Side-chain replacements in an antibody Fv against lysozyme

Our starting design is an antibody Fv that sits against a largely helical surface of a lysozyme from Enterobacteriaceae. All structures and binding effects here come from computation, not measurement.

The target: MFRRAIIDPLIKASIPNSERAALYSFAYNVGTGAFARSTLLKKLNAGDQAGACNELKRWTYAGGKQWKGLITRREIEREVCTWGLK

The starting design: VH: QVQLVQSGAEVKKPGSSVKVSCKASGYSFNFLLISWVRQAPGQGLEYLGYIIPVLGKINYNEKFKGRVTITADKSTSTAYMELSSLRSEDTAVYYCARGDPQNPGGTSLDVWGQGTMVTVSS VL: DVVMTQSPLSLPVTLGQPASISCRSSQSIVNYNGDILLNWFQQRPGQSPRRLIYKASNRDSGVPDRFSGSGSGTDFTLKISRVEAEDVGVYYCMQDNEEPYTFGQGTKLEIK

Numbering is sequential along each chain. Binder residues are marked heavy or light; unmarked residues belong to lysozyme. Heavy F31 lies against V80, heavy V54 against E79, and heavy L55 against E75 and I76, while heavy K57 bonds to T72 and E75. Heavy P101 and heavy Q102 also meet I76. Light Y32 covers the region around W67, and light N33 hydrogen-bonds to N29. Each candidate is compared with the working design, the best so far.

1. Problem: Light Y32M replaces a CDR-L1 tyrosine resting on W67, G69 and L70. Which should bind more strongly, candidate or working design? Solution: The working design is predicted to, and it stays. Methionine cannot be placed reliably, so we can only suspect that a flexible chain substitutes poorly for a flat ring.

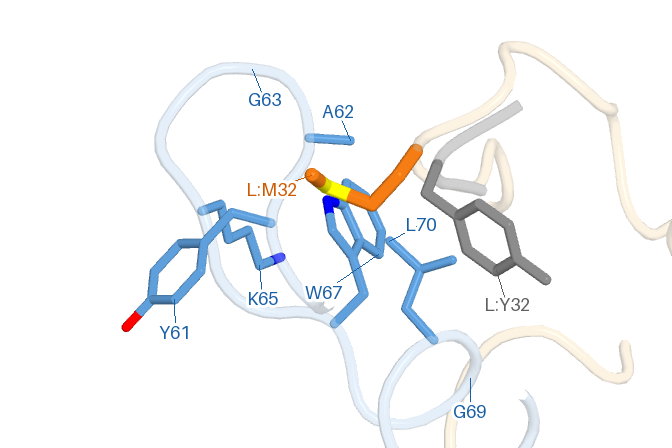
Light Y32M overlaid on the earlier pose near W67, G69 and L70, with the old side chain gray, the new one orange and target residues blue. Only one of the repeated predictions is pictured each time, with dashes for its possible hydrogen bonds; the text counts only contacts that most of the models share.

2. Problem: Light Y32L offers leucine to the same W67, G69 and L70 patch. Does binding improve? Solution: No, predicted binding declines, and tyrosine remains. The pose is again uncertain, but both results suggest that hydrophobicity alone is insufficient here.

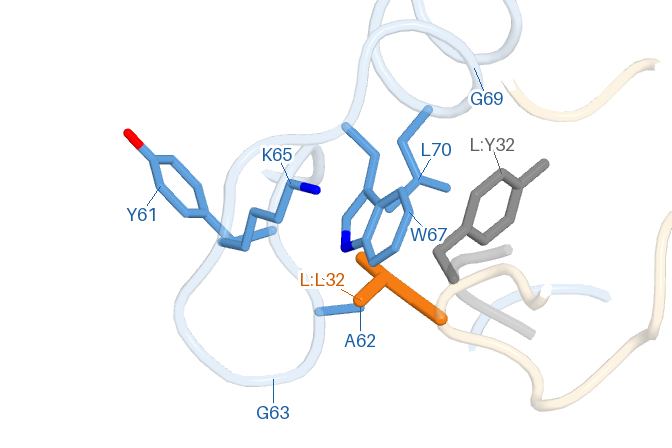
Light Y32L overlaid on the earlier pose near W67, G69 and L70.

3. Problem: Light E99G removes a CDR-L3 glutamate that grazes K68. Is this a better binder? Solution: No, it is modelled as poorer and is set aside. No dependable pose emerges. Lost attraction to the lysine or a looser loop could be responsible.

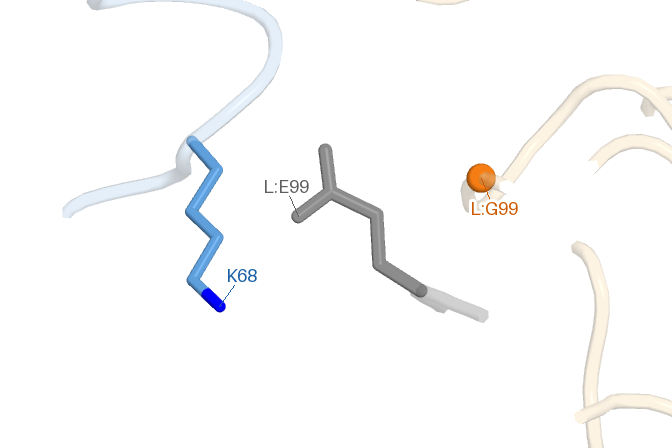
Light E99G beside K68.

4. Problem: Heavy Q102L changes a CDR-H3 glutamine that hydrogen-bonds to S25, has a backbone hydrogen bond with R73 and leans on I76. Keep, cut or indifferent? Solution: Keep; computed binding improves. Leucine gives up the S25 bond, retains the other contacts and also settles against R73. Nonpolar contact with I76 and the arginine's hydrocarbon stem probably outweighs the lost bond.

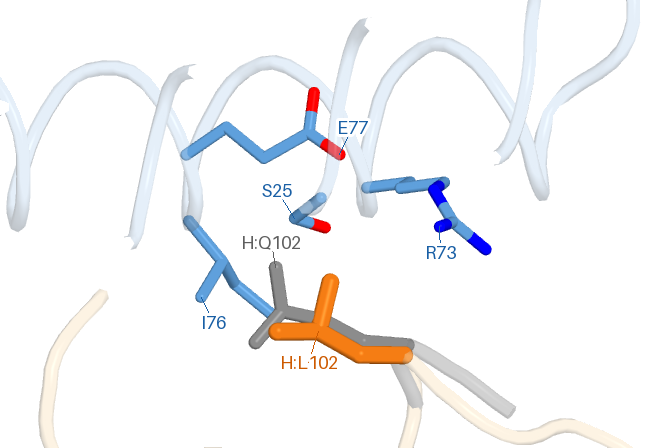
Heavy Q102L among S25, R73, I76 and E77.

5. Problem: Heavy I52F enlarges a CDR-H2 residue touching I76, and light N33T alters the hydrogen-bond partner of N29. How does the candidate rank? Solution: The working design is predicted to bind far more strongly and stays. Without a trustworthy pose, crowding at I76 and a lost bond are only possibilities, and neither replacement can be singled out.

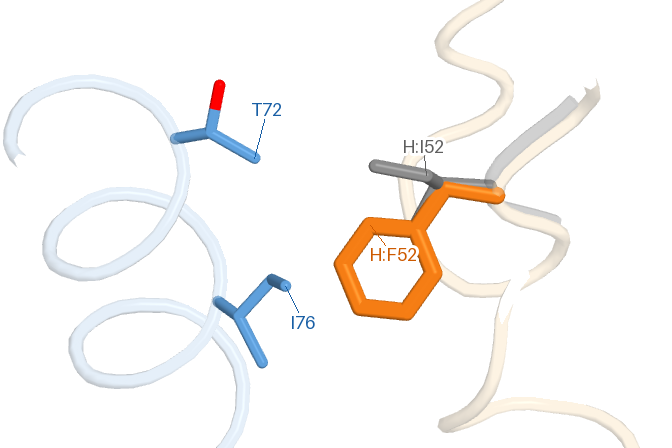
Heavy I52F overlaid on the earlier pose near T72 and I76.

6. Problem: Heavy L55I reshapes a CDR-H2 contact with E75 and I76, while light N97L changes a CDR-L3 residue with no lasting target contact. Is binding improved? Solution: Yes, by prediction, and both carry forward. The isoleucine adds E79, and the new leucine reaches W67. Heavy F31 gains W83 and heavy V54 trades E79 for I76, although light Y32 loses G69 and light N33 loses its N29 bond. Broader nonpolar coverage may explain the pair's advantage.

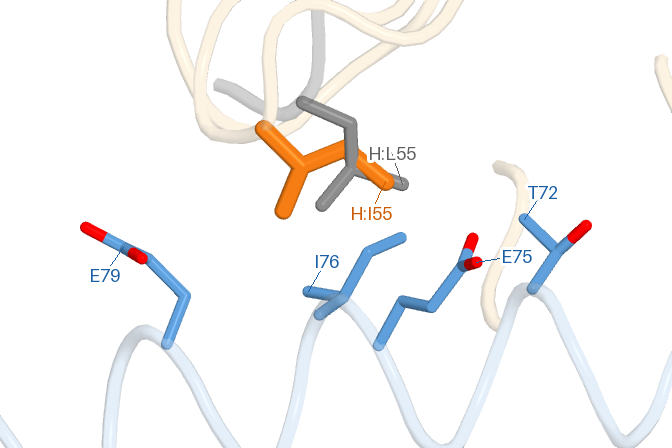
Heavy L55I beside T72, E75, I76 and E79.

7. Problem: Heavy P104E replaces a CDR-H3 proline that has no persistent contact with lysozyme. Does this make a better binder? Solution: Yes, it is expected to, and it becomes the working design. Glutamate forms no stable contact either, so the contacts leave the gain unexplained.

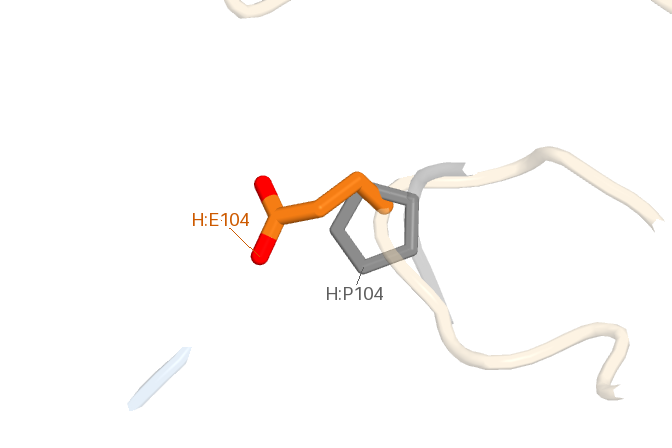
Heavy P104E, with no target residue near enough to draw.

8. Problem: Heavy V54Y enlarges a CDR-H2 valine now touching I76 and W83. Light Y32M removes a tyrosine that now hydrogen-bonds to N29 and covers A62, W67 and L70. What is your call? Solution: Cut; modelled binding worsens greatly. No reliable pose is available. The methionine was already unfavorable alone in the starting design, so we cannot tell what harm, if any, the heavy-chain tyrosine adds.

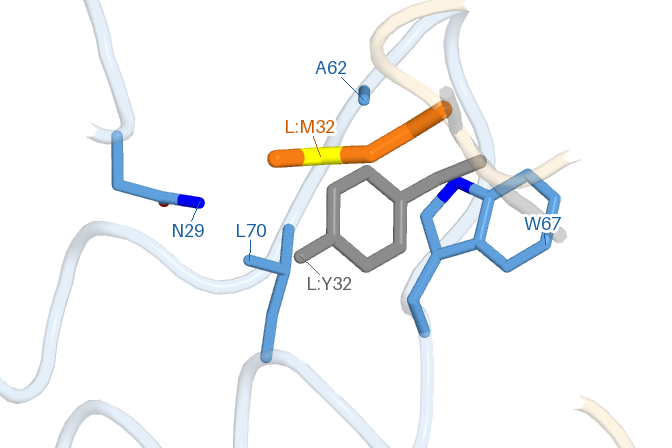
Light Y32M among N29, A62, W67 and L70.

9. Problem: Heavy V54L lengthens the valine against I76 and W83, and light N31D puts a charge on a CDR-L1 position that brushes W67. Which design binds more strongly? Solution: The working design is predicted to, and is retained. Leucine touches I76, W83 and now E79, while aspartate still brushes W67. These contacts do not explain the decline.

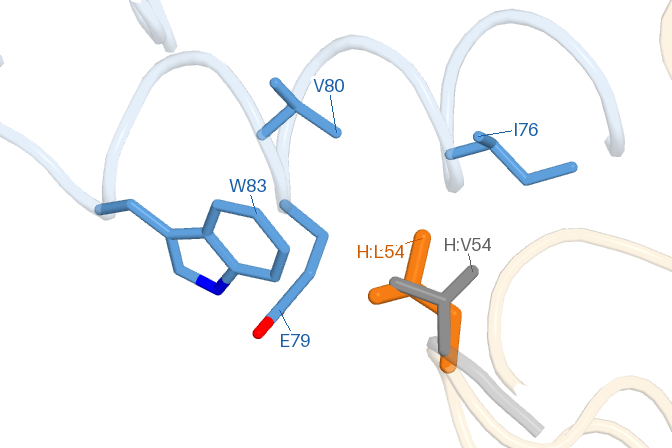
Heavy V54L beside I76, E79, V80 and W83.

10. Problem: Heavy N30L in CDR-H1 and heavy I58T in CDR-H2 change residues with no sustained hold on the target. Does binding improve? Solution: Yes, computed binding rises, and both join the working design. Leucine just reaches W83, while threonine makes no regular contact. A nonpolar neighbor may suit the tryptophan, but so faint a contact cannot settle which replacement helps.

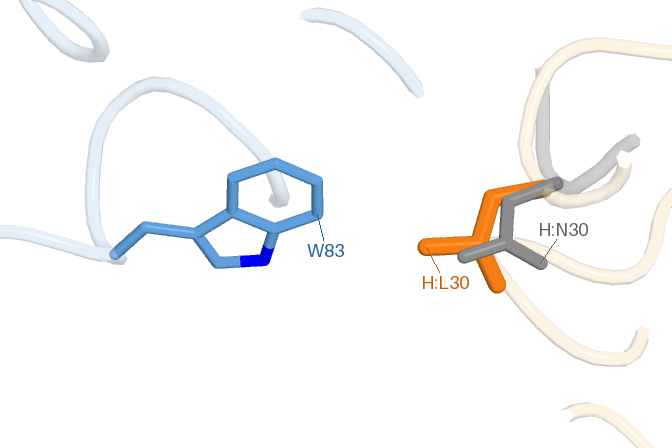
Heavy N30L near W83.

11. Problem: Heavy K57M removes the CDR-H2 lysine that hydrogen-bonds to T72 and forms a salt bridge with E75. Is the candidate a better binder? Solution: No, the two are predicted to be about level, so lysine stays. Methionine lies against T72, and heavy Y50 gains a hydrogen bond to K68. These contacts may offset the lost polar ones.

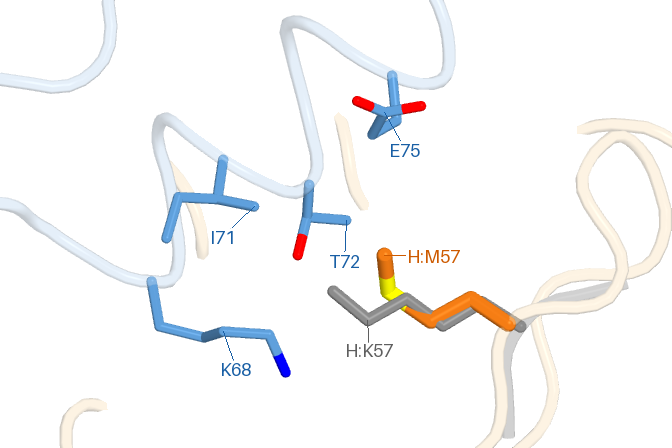
Heavy K57M near K68, I71, T72 and E75.

12. Problem: Heavy F31V shrinks a CDR-H1 residue spanning I76, V80 and W83, and light E99Y replaces the glutamate at the edge of K68. Keep, cut or indifferent? Solution: Cut; predicted binding falls sharply. Neither new residue holds a contact, although heavy L30 settles onto W83. Valine probably lacks the ring's reach, and losing the acid may also count.

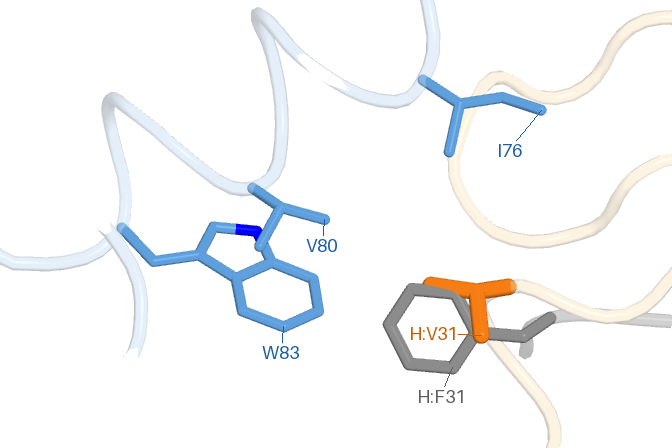
Heavy F31V facing I76, V80 and W83.

13. Problem: Heavy V54I extends the valine on I76 and W83, while heavy P101I replaces the CDR-H3 proline on I76. Which ranks higher, candidate or working design? Solution: The working design stays, with much stronger modelled binding. Both isoleucines touch I76, but heavy I54 exchanges W83 for E79. Heavy L30 gains W83, and heavy L102 loses I76. Extra bulk or the loss of proline's rigidity may disturb the fit around I76.

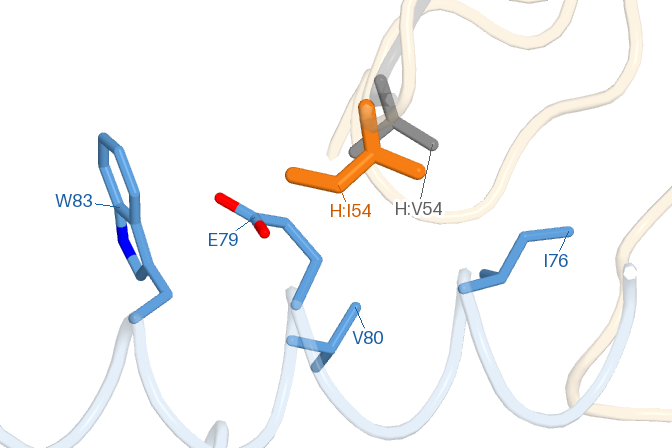
Heavy V54I beside I76, E79, V80 and W83.

14. Problem: Heavy L102E puts an acid where leucine meets R73 and I76, and heavy E104N neutralizes a residue now skimming N29 and R73. Is binding improved? Solution: No, it is predicted to decline, and the pair is dropped. Heavy E102 keeps only the backbone hydrogen bond to R73, and heavy N104 has no consistent contact. Lost nonpolar packing is a plausible cause, though the two effects are not separated.

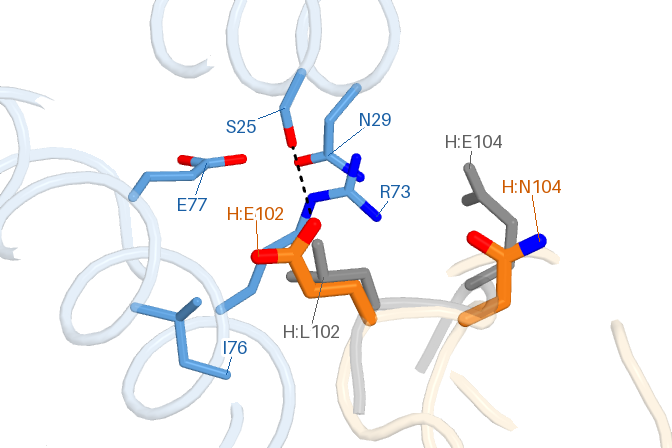
Heavy L102E and heavy E104N near S25, N29, R73 and I76.

15. Problem: Heavy L102D swaps the leucine on R73 and I76 for a short acid, and light E99W replaces the glutamate grazing K68. Do we have a better binder? Solution: No, a much poorer one by prediction, so neither is kept. Aspartate retains only the backbone bond to R73, and tryptophan finds no stable partner. Again an acid seems unable to replace leucine's packing, even beside an arginine, though the light-chain change may contribute.

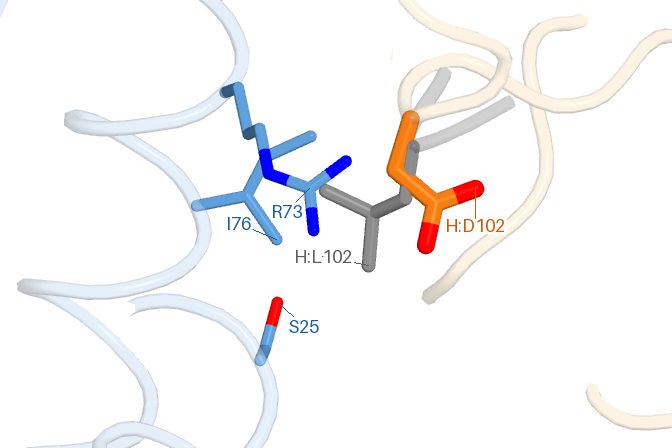
Heavy L102D near S25, R73 and I76.

16. Problem: Light N31M replaces the asparagine that brushes W67. What is the call? Solution: Cut; expected binding worsens. Methionine makes the same glancing contact, so the interface offers no clear reason. Perhaps asparagine helps shape the loop carrying light Y32.

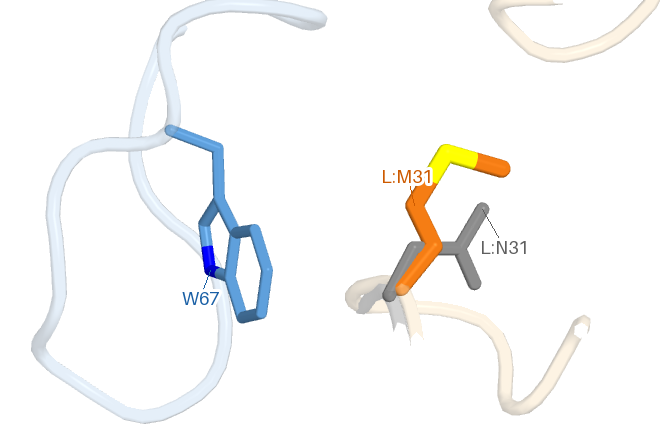
Light N31M beside W67.

17. Problem: Light Y32L removes the tyrosine engaging N29, A62, W67 and L70, and light E99K reverses the charge near K68. Which design holds lysozyme more strongly? Solution: The working design, by a wide predicted margin, and it stays. Neither new residue keeps a contact, and the pose shifts. Heavy F31 and heavy V54 lose W83, and heavy K57 loses its E75 salt bridge, while heavy L30 gains V80 and W83 and heavy F31 gains A21. The light-chain contacts may therefore help position the whole Fv.

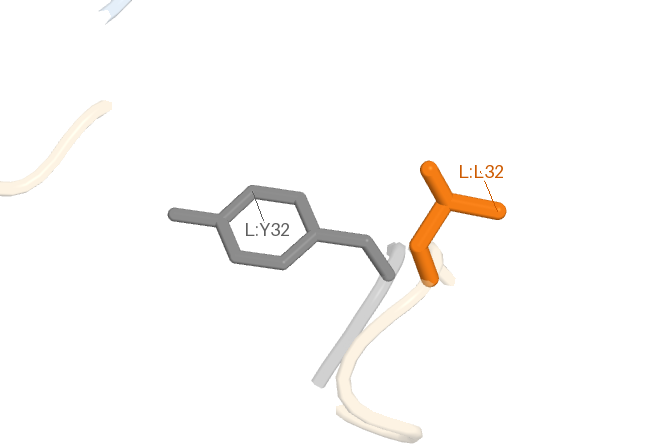
Light Y32L, with the earlier binder overlaid on the new pose and no target residue near enough to draw.

18. Problem: Heavy V54L and light N31D return, now alongside heavy L30 and heavy T58. The valine still meets I76 and W83, and the asparagine grazes W67. Does binding improve in this setting? Solution: No, computed binding drops steeply, and the pair is discarded. Leucine touches I76 and E79 but this time misses W83, while aspartate still grazes W67. Losing W83 may explain the larger penalty.

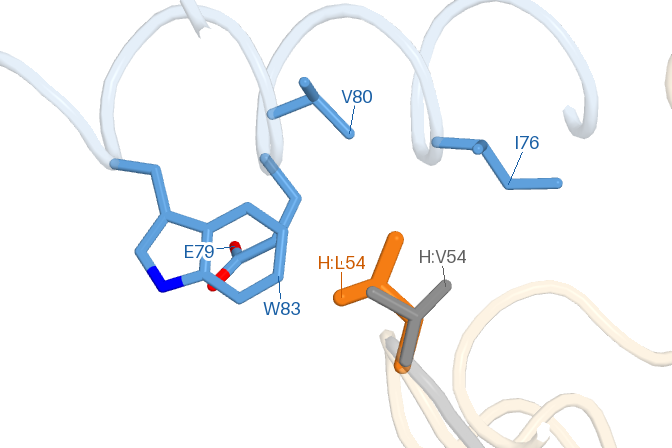
Heavy V54L among I76, E79, V80 and W83.

The best design overall is candidate 10, which is predicted to bind far better than the start and has a confidently modelled interface. It carries heavy N30L, heavy L55I, heavy I58T, heavy Q102L, heavy P104E and light N97L.

Its sequence: VH: QVQLVQSGAEVKKPGSSVKVSCKASGYSFLFLLISWVRQAPGQGLEYLGYIIPVIGKTNYNEKFKGRVTITADKSTSTAYMELSSLRSEDTAVYYCARGDPLNEGGTSLDVWGQGTMVTVSS VL: DVVMTQSPLSLPVTLGQPASISCRSSQSIVNYNGDILLNWFQQRPGQSPRRLIYKASNRDSGVPDRFSGSGSGTDFTLKISRVEAEDVGVYYCMQDLEEPYTFGQGTKLEIK

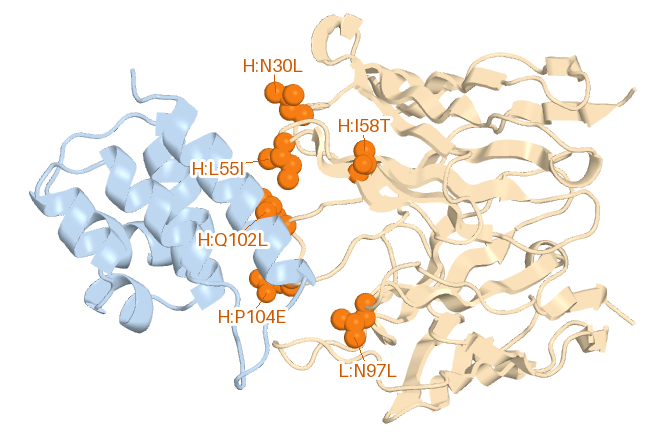
The final complex, with lysozyme pale blue, the binder pale orange and side chains that differ from the start as orange spheres.

What, then, does this lysozyme want from a binder? The predictions favor a close nonpolar fit around I76, supplied by heavy F31, heavy I52, heavy V54, heavy I55, heavy P101 and heavy L102. They favor a ring at heavy 31 that reaches V80 and W83, a compact valine at heavy 54, and leucine over glutamine at heavy 102. At the rim, heavy K57 bonds to T72 and E75, although methionine does about as well. Glutamate is preferred to proline at heavy 104 for unclear reasons.

On the light chain, the predictions favor tyrosine at position 32, whose ring and hydroxyl suit the A62, W67 and L70 patch and nearby N29. They also favor retaining light N31 and light E99, despite their faint contacts. They argue against aliphatic substitutes for light Y32 and, on the less certain evidence of paired replacements, against acids at heavy 102, a small residue at heavy 31, and added bulk at heavy positions 52, 54 and 101.